Minibinder designs against a YolD-like family protein from Halanaerobiaceae

Target sequence: MLKDRGNKKWTGLMLTEHRKALRKIWEHRNDIDKPVLDEQQLERLDILIKEAIRDQFKVKMVYYDQRRLYELEGKVSIKGSSLYLDNKSLDKDNIIDLVLI

Starting binder sequence: DNYFDLELLKRRDFTLESDGRKYPIDIRVYRRGDRLYVLINIRPEEGEPVSMLPSRNQPANYKALPFEFTFKGHILEIRDKKSGEVYTLDLNQ

Backbone model:
Amino acid sequence: MLKDRGNKKWTGLMLTEHRKALRKIWEHRNDIDKPVLDEQQLERLDILIKEAIRDQFKVKMVYYDQRRLYELEGKVSIKGSSLYLDNKSLDKDNIIDLVLI
Amino acid sequence: DNYFDLELLKRRDFTLESDGRKYPIDIRVYRRGDRLYVLINIRPEEGEPVSMLPSRNQPANYKALPFEFTFKGHILEIRDKKSGEVYTLDLNQ
Repeated sequence: MLKDRGNKKWTGLMLTEHRKALRKIWEHRNDIDKPVLDEQQLERLDILIKEAIRDQFKVKMVYYDQRRLYELEGKVSIKGSSLYLDNKSLDKDNIIDLVLI
Repeated sequence: DNYFDLELLKRRDFTLESDGRKYPIDIRVYRRGDRLYVLINIRPEEGEPVSMLPSRNQPANYKALPFEFTFKGHILEIRDKKSGEVYTLDLNQ
């Protein structure tokens, strides 16, 4: 068995860097690009957001954040110019889908 | 605030049954400027809620509902795909 273990400290460092690279690949394995909505879907979302605020509906929302999609629930509100789901500030451009519940 | 540009003209609430399951339906007609919008919200006893504008590009998942929604002018027709029953709603009344 050939040993390149004459450099064990270096071999251990390479193994550590290899594990970091594999972990990084695994951590991003489910990353996606932001979905692109057409004009009609954006209009639908605008109407649903406004109705949810008007009648204080609870909503189920698909939200894009940091290369992932999340399913969130709560009540939408506006404070000044900012949109919120409960106490979480939202970027309206990151809302992908919404239904009233 | 932007929600003042959306005027609610009419709201209808009713429940349809299909294959022993209840489908509460909430229909709202809005005006924004010179355009009308019909929003349909369906909250079935079992399954996921649906919020849709049938006159718009709708997700294919609406096909899982037992109903077809068709506009004929101001008349909304709702057809049960299984029974063939047709319900009509005059959106001007």

All structures and binding outcomes here are computer predictions, not measurements.

Design 1. P49F replaces a binder loop proline that rests against I101, the target's last residue. The variant is predicted to engage the target far less strongly than the running best, here the starting binder. It has no reliable bound arrangement, so the phenylalanine's contacts are unknown. The loop may need proline's rigidity, or lack room for a large ring.

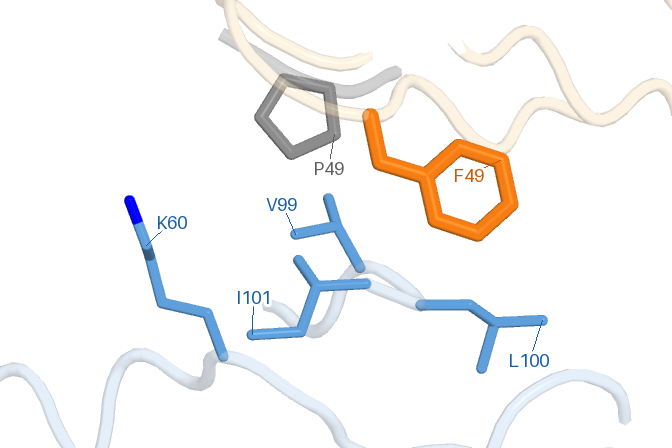
P49F beside target K60, V99, L100 and I101, with the old side chain in gray, the new one in orange and target residues in blue. Throughout, dashed lines are the polar contacts of just the one model drawn; only those that persist from model to model count as bonds in the text.

Design 2. E85K reverses a charge on the binder's seventh strand, where the glutamate makes no persistent contact with the target. What this does to predicted binding is essentially nothing. The lysine also stays clear of the target, which probably explains the indifference, although binder L53 picks up a contact with target I47. The substitution is not kept.

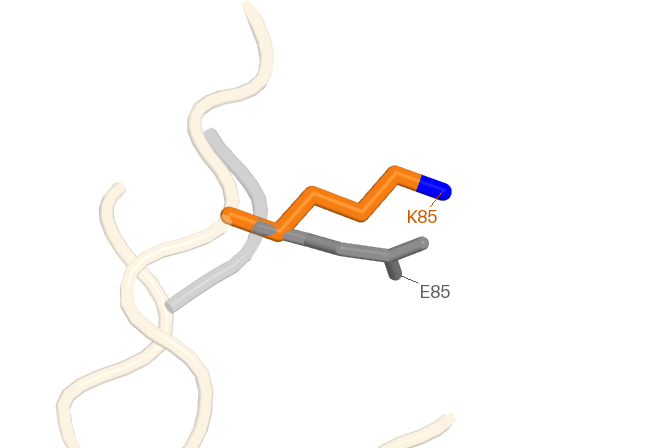
E85K, with no target residue near enough to draw.

Design 3. P59Q removes a binder loop proline that lies off the interface. The substitution is predicted to leave binding about unchanged. The glutamine finds no partner either. Elsewhere, binder L53 gains target I47 while binder R56 loses its salt bridge to target E43, changes that may be minor or may cancel. The starting binder remains the running best.

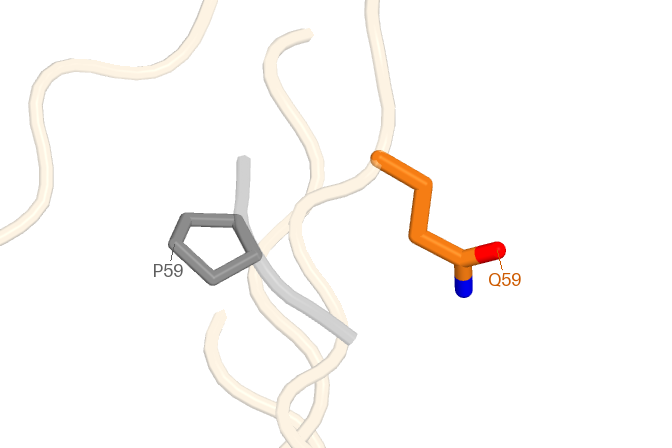
P59Q, with the old binder laid onto the new pose and no target residue within drawing range.

Design 4. S55P and Q58E together change two binder loop residues, neither in regular contact with the target. The double variant is predicted to engage the target more strongly than the running best. The binder shifts on the target, and P55 settles against target K8, K9 and W10, while E58 has no lasting partner. Binder P49 gains target V99, and binder Y30 stops packing against target E51. Proline could stiffen the loop and offer a nonpolar surface to the tryptophan, but neither substitution is tested alone, so the credit is shared. Both are carried forward.

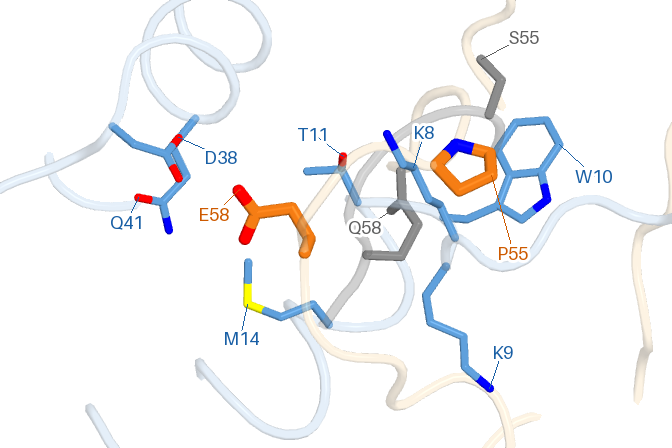
S55P and Q58E near target K8, K9, W10, T11, M14, D38 and Q41, with the old binder laid onto the new pose.

Design 5. R43F changes an arginine on the binder's third strand that lies against target F57, L100 and I101. The predicted effect on binding is a large reduction, and the variant cannot be placed on the target with confidence. Those hydrophobic neighbours might seem to invite a ring, but arginine combines a flexible nonpolar stem with a charged tip, and a rigid phenyl group may be unable to fit the same way.

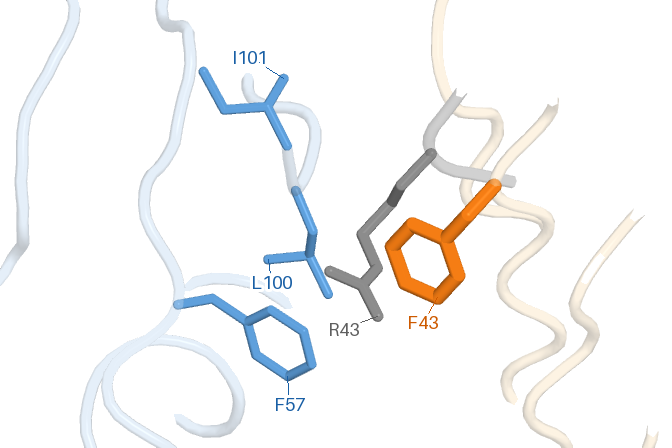
R43F beside target F57, L100 and I101.

Design 6. E48Q neutralizes a binder loop glutamate that, in the running best, forms salt bridges with target R19 and R23. The substitution is predicted to weaken binding sharply, leaving no dependable model of the complex. Glutamine is nearly the same size and shape as glutamate, so the likely cause is the loss of negative charge beside basic target residues.

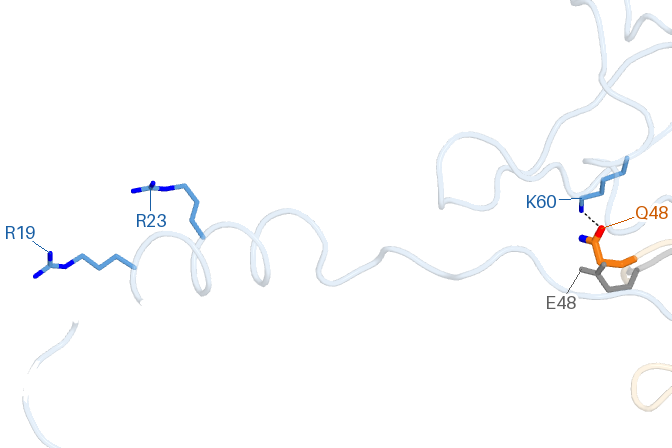
E48Q with target R19, R23 and K60.

Design 7. L6V shortens a binder loop leucine that sits against I47 and K50 on a target helix. The variant is predicted to engage the target less strongly than the running best. Valine only grazes K50 and no longer reaches I47, and binder Y30's renewed packing against target E51 does not make up the difference. The side chain is probably too short to cover this patch.

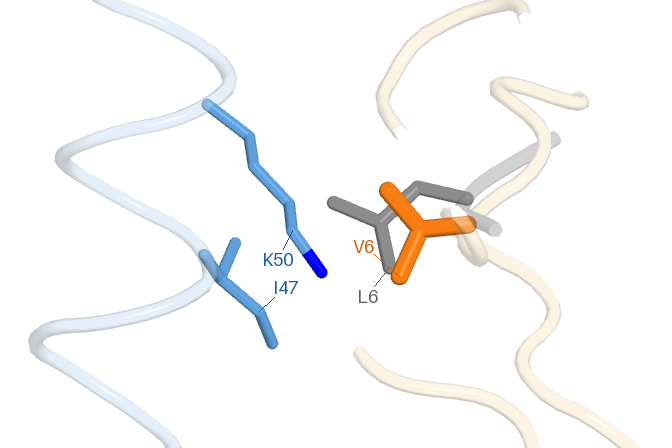
L6V beside target I47 and K50.

Design 8. R32Y replaces an arginine on the binder's second strand that pairs with target D46 while lying close to the like-charged target K50. What the variant does to predicted binding is reduce it greatly, and no trustworthy placement emerges. Tyrosine would relieve any repulsion from K50 but cannot form the salt bridge, which suggests that the pairing with D46 matters more.

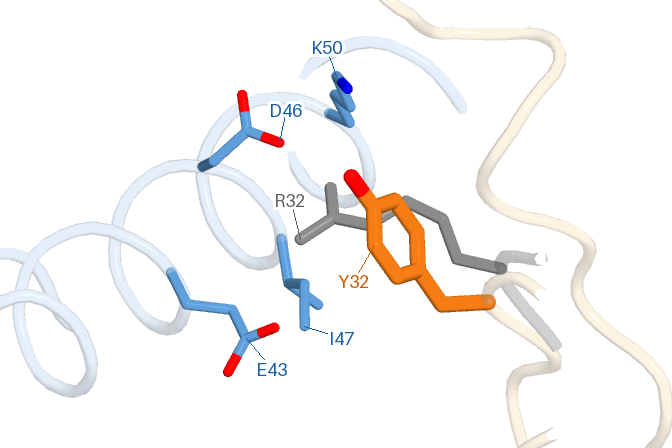
R32Y laid onto the earlier design's pose, with target E43, D46, I47 and K50.

Design 9. Y30L changes a tyrosine on the binder's second strand that contacts target I47 and hydrogen-bonds to target E51. The substitution is predicted to strengthen binding by a large margin. Leucine gives up both interactions and instead packs against E51. Binder L6 now reaches E51 too, binder Y87 hydrogen-bonds to target W10, and binder R28 comes close to the like-charged target R54. The smaller side chain plausibly lets the sheet sit more snugly on the helix, covering the nonpolar stem of E51, and that fit may be worth more than an exposed hydrogen bond. Y30L joins the running best.

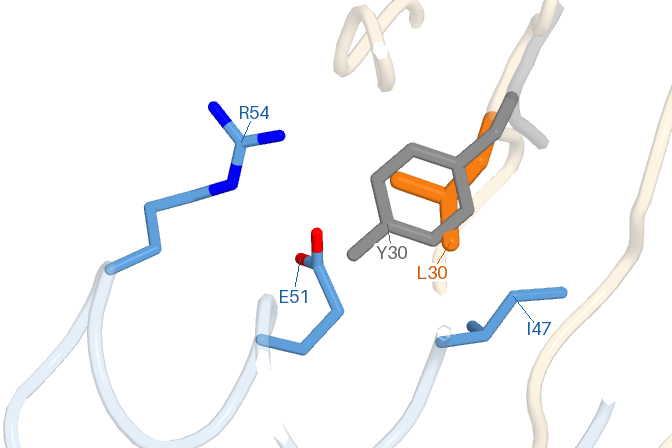
Y30L with target I47, E51 and R54.

Design 10. E85K returns on the new background, where the binder's glutamate just brushes target R5. The variant is predicted to engage the target more strongly than the running best. The lysine has no lasting target contact, binder R43 loses target F57 and L100, and binder E48 loses its salt bridge to target R19. These contacts do not explain the gain. Since the same substitution is neutral in design 2, its value seems to depend on the background. E85K is carried forward.

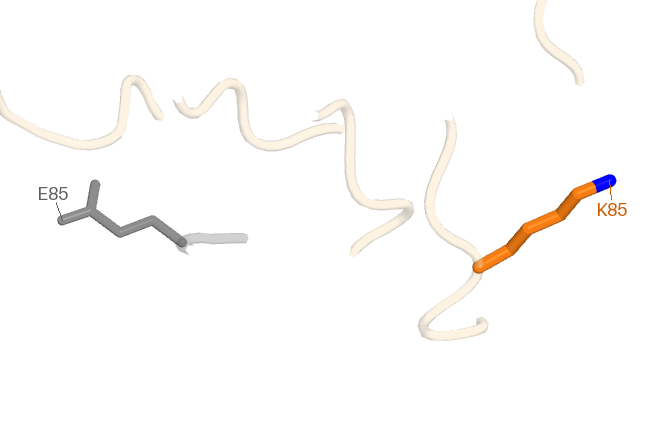
E85K, with the old binder laid onto the new pose and no target residue close enough to appear.

Design 11. I25F enlarges a residue on the binder's second strand that does not normally meet the target. Its predicted effect is to reduce binding. Phenylalanine makes no regular target contact either, and the only addition is a hydrogen bond from binder N57 to the backbone of target Q40. The interface offers no explanation, though the ring might disturb the binder's own packing.

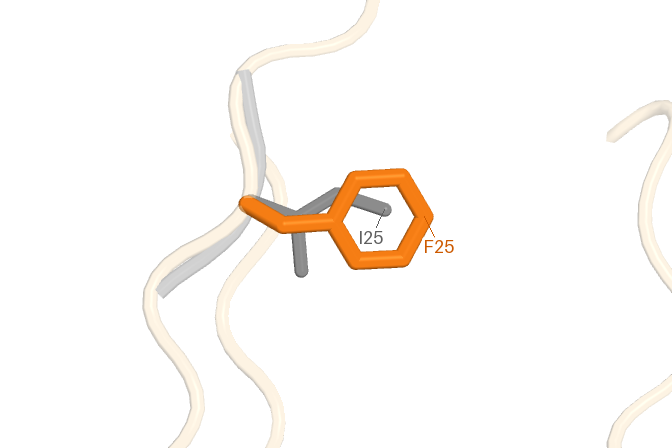
I25F, with no target residue near enough to draw.

Design 12. D34N removes the charge from a binder loop residue with no regular partner on the target. Binding is predicted to stay about the same. The asparagine is also unengaged, while binder R43 regains target L100. This charge appears to matter little, and the running best is unchanged.

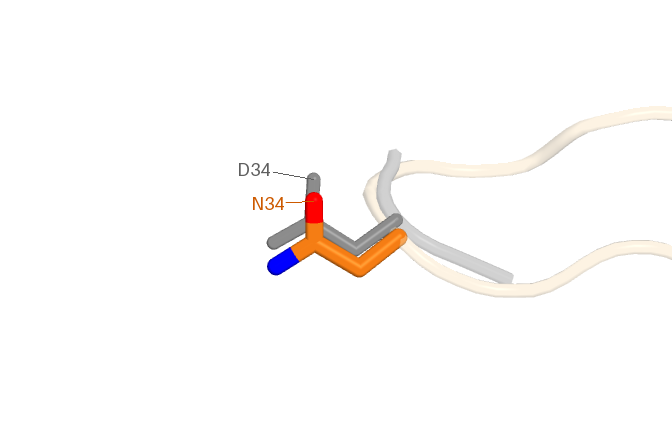
D34N, with no target residue within drawing range.

Design 13. L6I and S51N are made together. Binder L6 lies against target I47, K50 and E51 and has a backbone hydrogen bond to target R54. Binder S51, on the fourth strand, nestles against target L48 and V99, with a backbone hydrogen bond to target R44 and a hydrogen bond to the backbone of target L100. The variant is predicted to engage the target far less strongly than the running best. I6 loses E51, whereas N51 keeps the serine's interactions and adds packing against L100. Binder R28 loses its packing against target E51 and binder N41 loses target L100, although binder R43 gains a hydrogen bond to the backbone of target I101. Asparagine may crowd a tight site, but this design alone cannot separate the two substitutions.

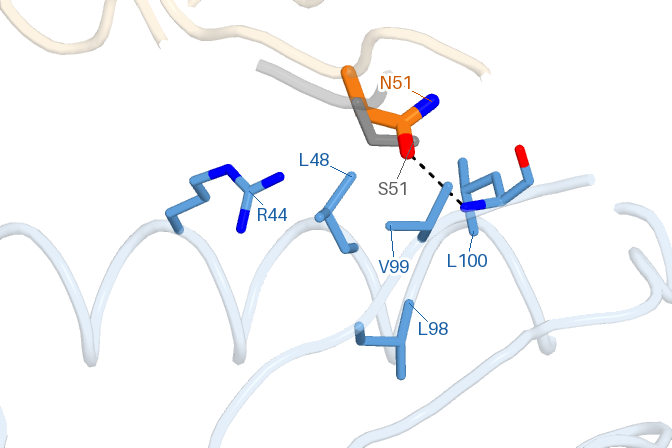
S51N among target R44, L48, L98, V99 and L100.

Design 14. D13N neutralizes an aspartate on the binder's first strand, out of regular contact with the target. It does essentially nothing to predicted binding. No contacts are gained or lost, as would be expected for a similarly sized replacement off the interface, and it is not kept.

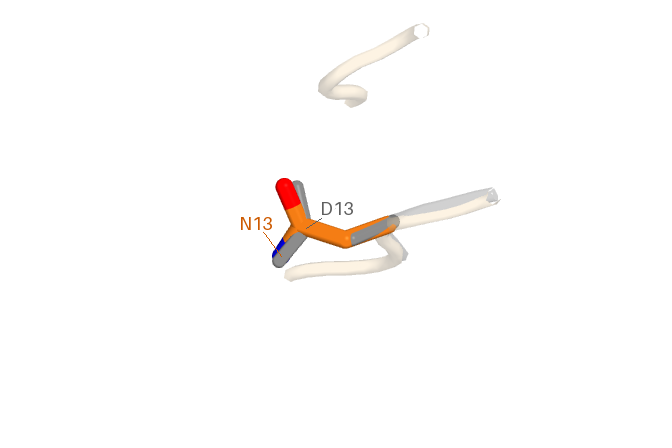
D13N, with no target residue close enough to appear.

Design 15. I25F is paired with N92S, in the binder's C-terminal loop; neither original residue has a persistent target contact. The pair is predicted to weaken binding. Both new side chains stay off the target, and binder R43 regains target F57 and L100, so the contacts do not account for the loss. I25F is unfavorable alone in design 11 and is the likelier cause, with no sign that N92S rescues it.

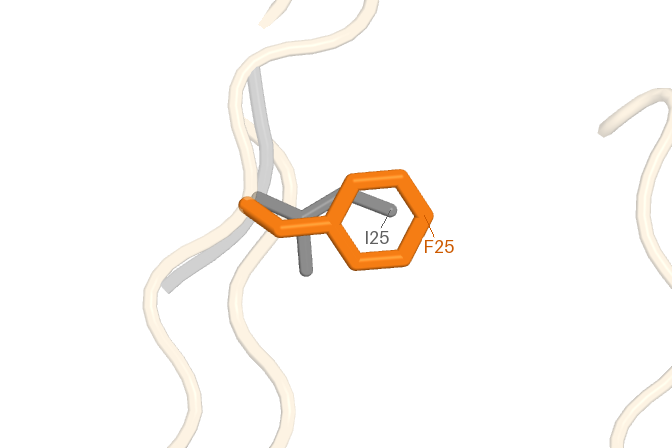
I25F in the double variant, with no target residue near enough to draw.

Design 16. L53W enlarges a binder loop leucine that rests on target R44 and I47. The variant is predicted to engage the target much less strongly than the running best. Tryptophan touches the same residues, but the binder moves: its R28 loses target F57, while its R43 gains target F57 and L100. The indole is probably too bulky to fit without displacing the rest of the interface.

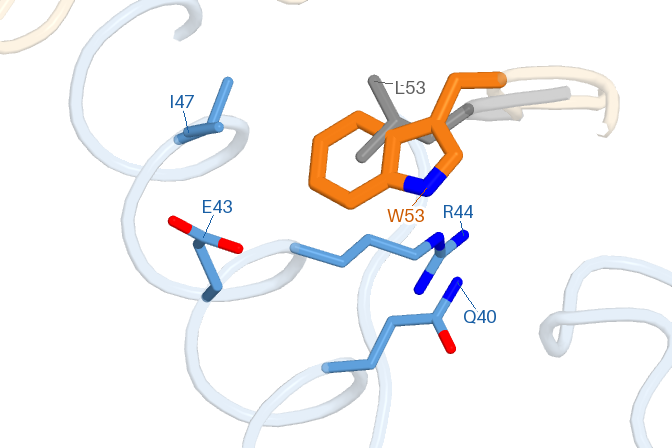
L53W with target Q40, E43, R44 and I47, and the old binder laid onto the new pose.

Design 17. L8Y replaces a leucine on the binder's first strand that leans on target R54. What it does to predicted binding is reduce it. Tyrosine still meets R54, and binder F4 gains target I53. However, binder N2 loses its backbone hydrogen bond to target K50, binder R11 its salt bridge to target D55, and binder R28 its packing against target E51. The larger ring seems to unsettle the neighbouring contacts along the helix.

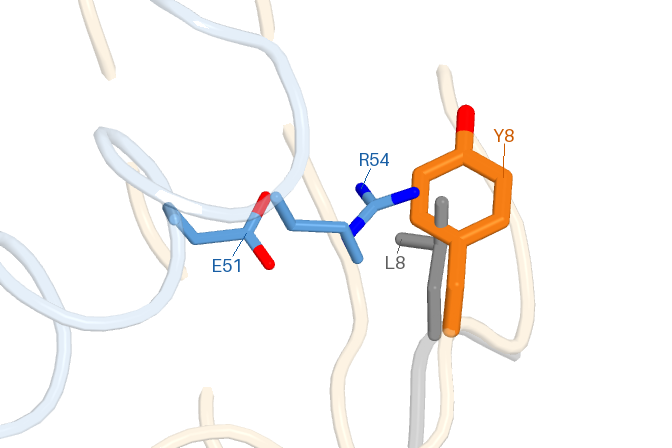
L8Y beside target E51 and R54.

Design 18. E7D shortens a glutamate on the binder's first strand that only skims target R54. The substitution is predicted to leave binding about unchanged. Aspartate keeps both the charge and the marginal contact, so side-chain length probably matters little here. It is not carried forward.

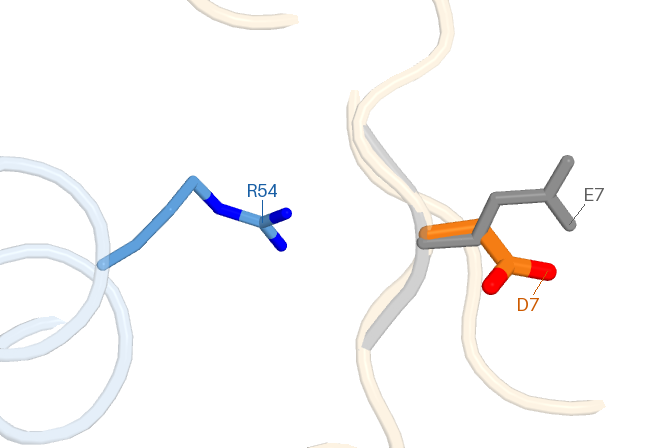
E7D beside target R54.

Design 19. L6I is made alone, at the binder leucine that covers target I47, K50 and E51. The variant is predicted to engage the target about as strongly as the running best. Isoleucine loses E51 but keeps I47, K50 and the backbone hydrogen bond to target R54. Binder F4 gains target I53, binder D5 approaches the like-charged target D46, and binder N2 and L53 lose their respective contacts with target K50 and I47. Unlike valine, isoleucine still reaches I47, which may be why it is tolerated. This points to S51N, alone or in combination with L6I, as the source of the loss in design 13. Leucine stays.

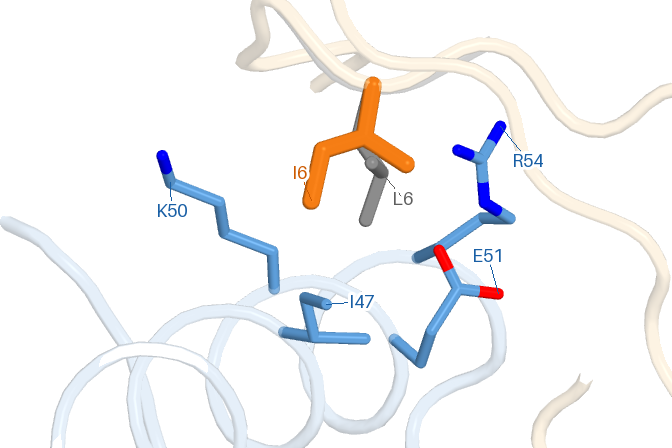
L6I with target I47, K50, E51 and R54.

The best design overall is design 10, which carries Y30L, S55P, Q58E and E85K. It is predicted to bind far better than the starting binder, and its interface is modelled with confidence.

Final binder sequence: DNYFDLELLKRRDFTLESDGRKYPIDIRVLRRGDRLYVLINIRPEEGEPVSMLPPRNEPANYKALPFEFTFKGHILEIRDKKSGKVYTLDLNQ

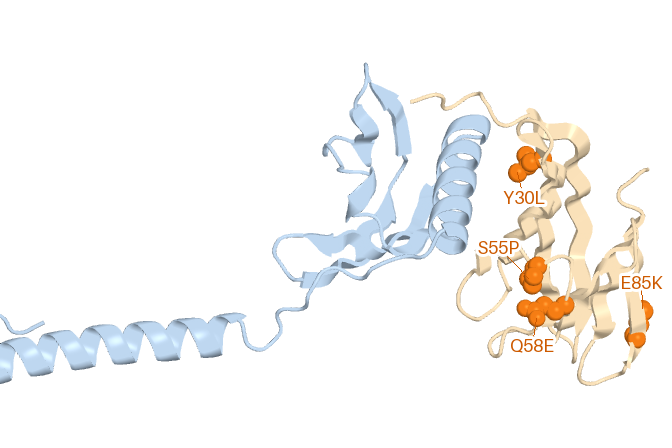
The whole final complex, with the target in pale blue, the binder in pale orange and the side chains that differ from the start as orange spheres.

The predictions favor a binder that covers the target helix from E43 to D55 with medium-sized aliphatic side chains. Binder L6, L8, L30, L39 and L53 together cover target R44, I47, L48, K50, E51 and R54, including the nonpolar stems of the charged residues. Leucine is strongly preferred to tyrosine at binder position 30. Position 6 accepts leucine or isoleucine but fares worse with valine, and tyrosine at 8 and tryptophan at 53 are unfavorable. Binder Y3 and Y37 supply aromatic contacts at the ends of this surface, with target I49, K50, I53, I78 and L83 and with target E43 and I47 respectively, though neither is varied.

Around that surface, the predictions favor complementary charges. Binder R32 pairs with target D46, and binder E48 with a basic target residue, K60 in the final model; both tested replacements remove the charge and are strongly disfavored. Further, untested salt bridges join binder D5 to target K50, binder R11 to target D55, binder R28 to target E51 and D55, and binder R35 to target E43. Against the target's C-terminal V99 to I101, the favored binder residues are arginine at 43, proline at 49 and, less certainly, a small serine at 51. Phenylalanine is best avoided at 43 and 49, and also off the interface at 25.

The predictions also favor keeping binder P55 with E58, and K85, although none has a persistent target contact in the final model and their contribution is less well understood. No single substitution that introduces an aromatic ring improves predicted binding, so this target appears to reward close fit and well-placed charge over added bulk.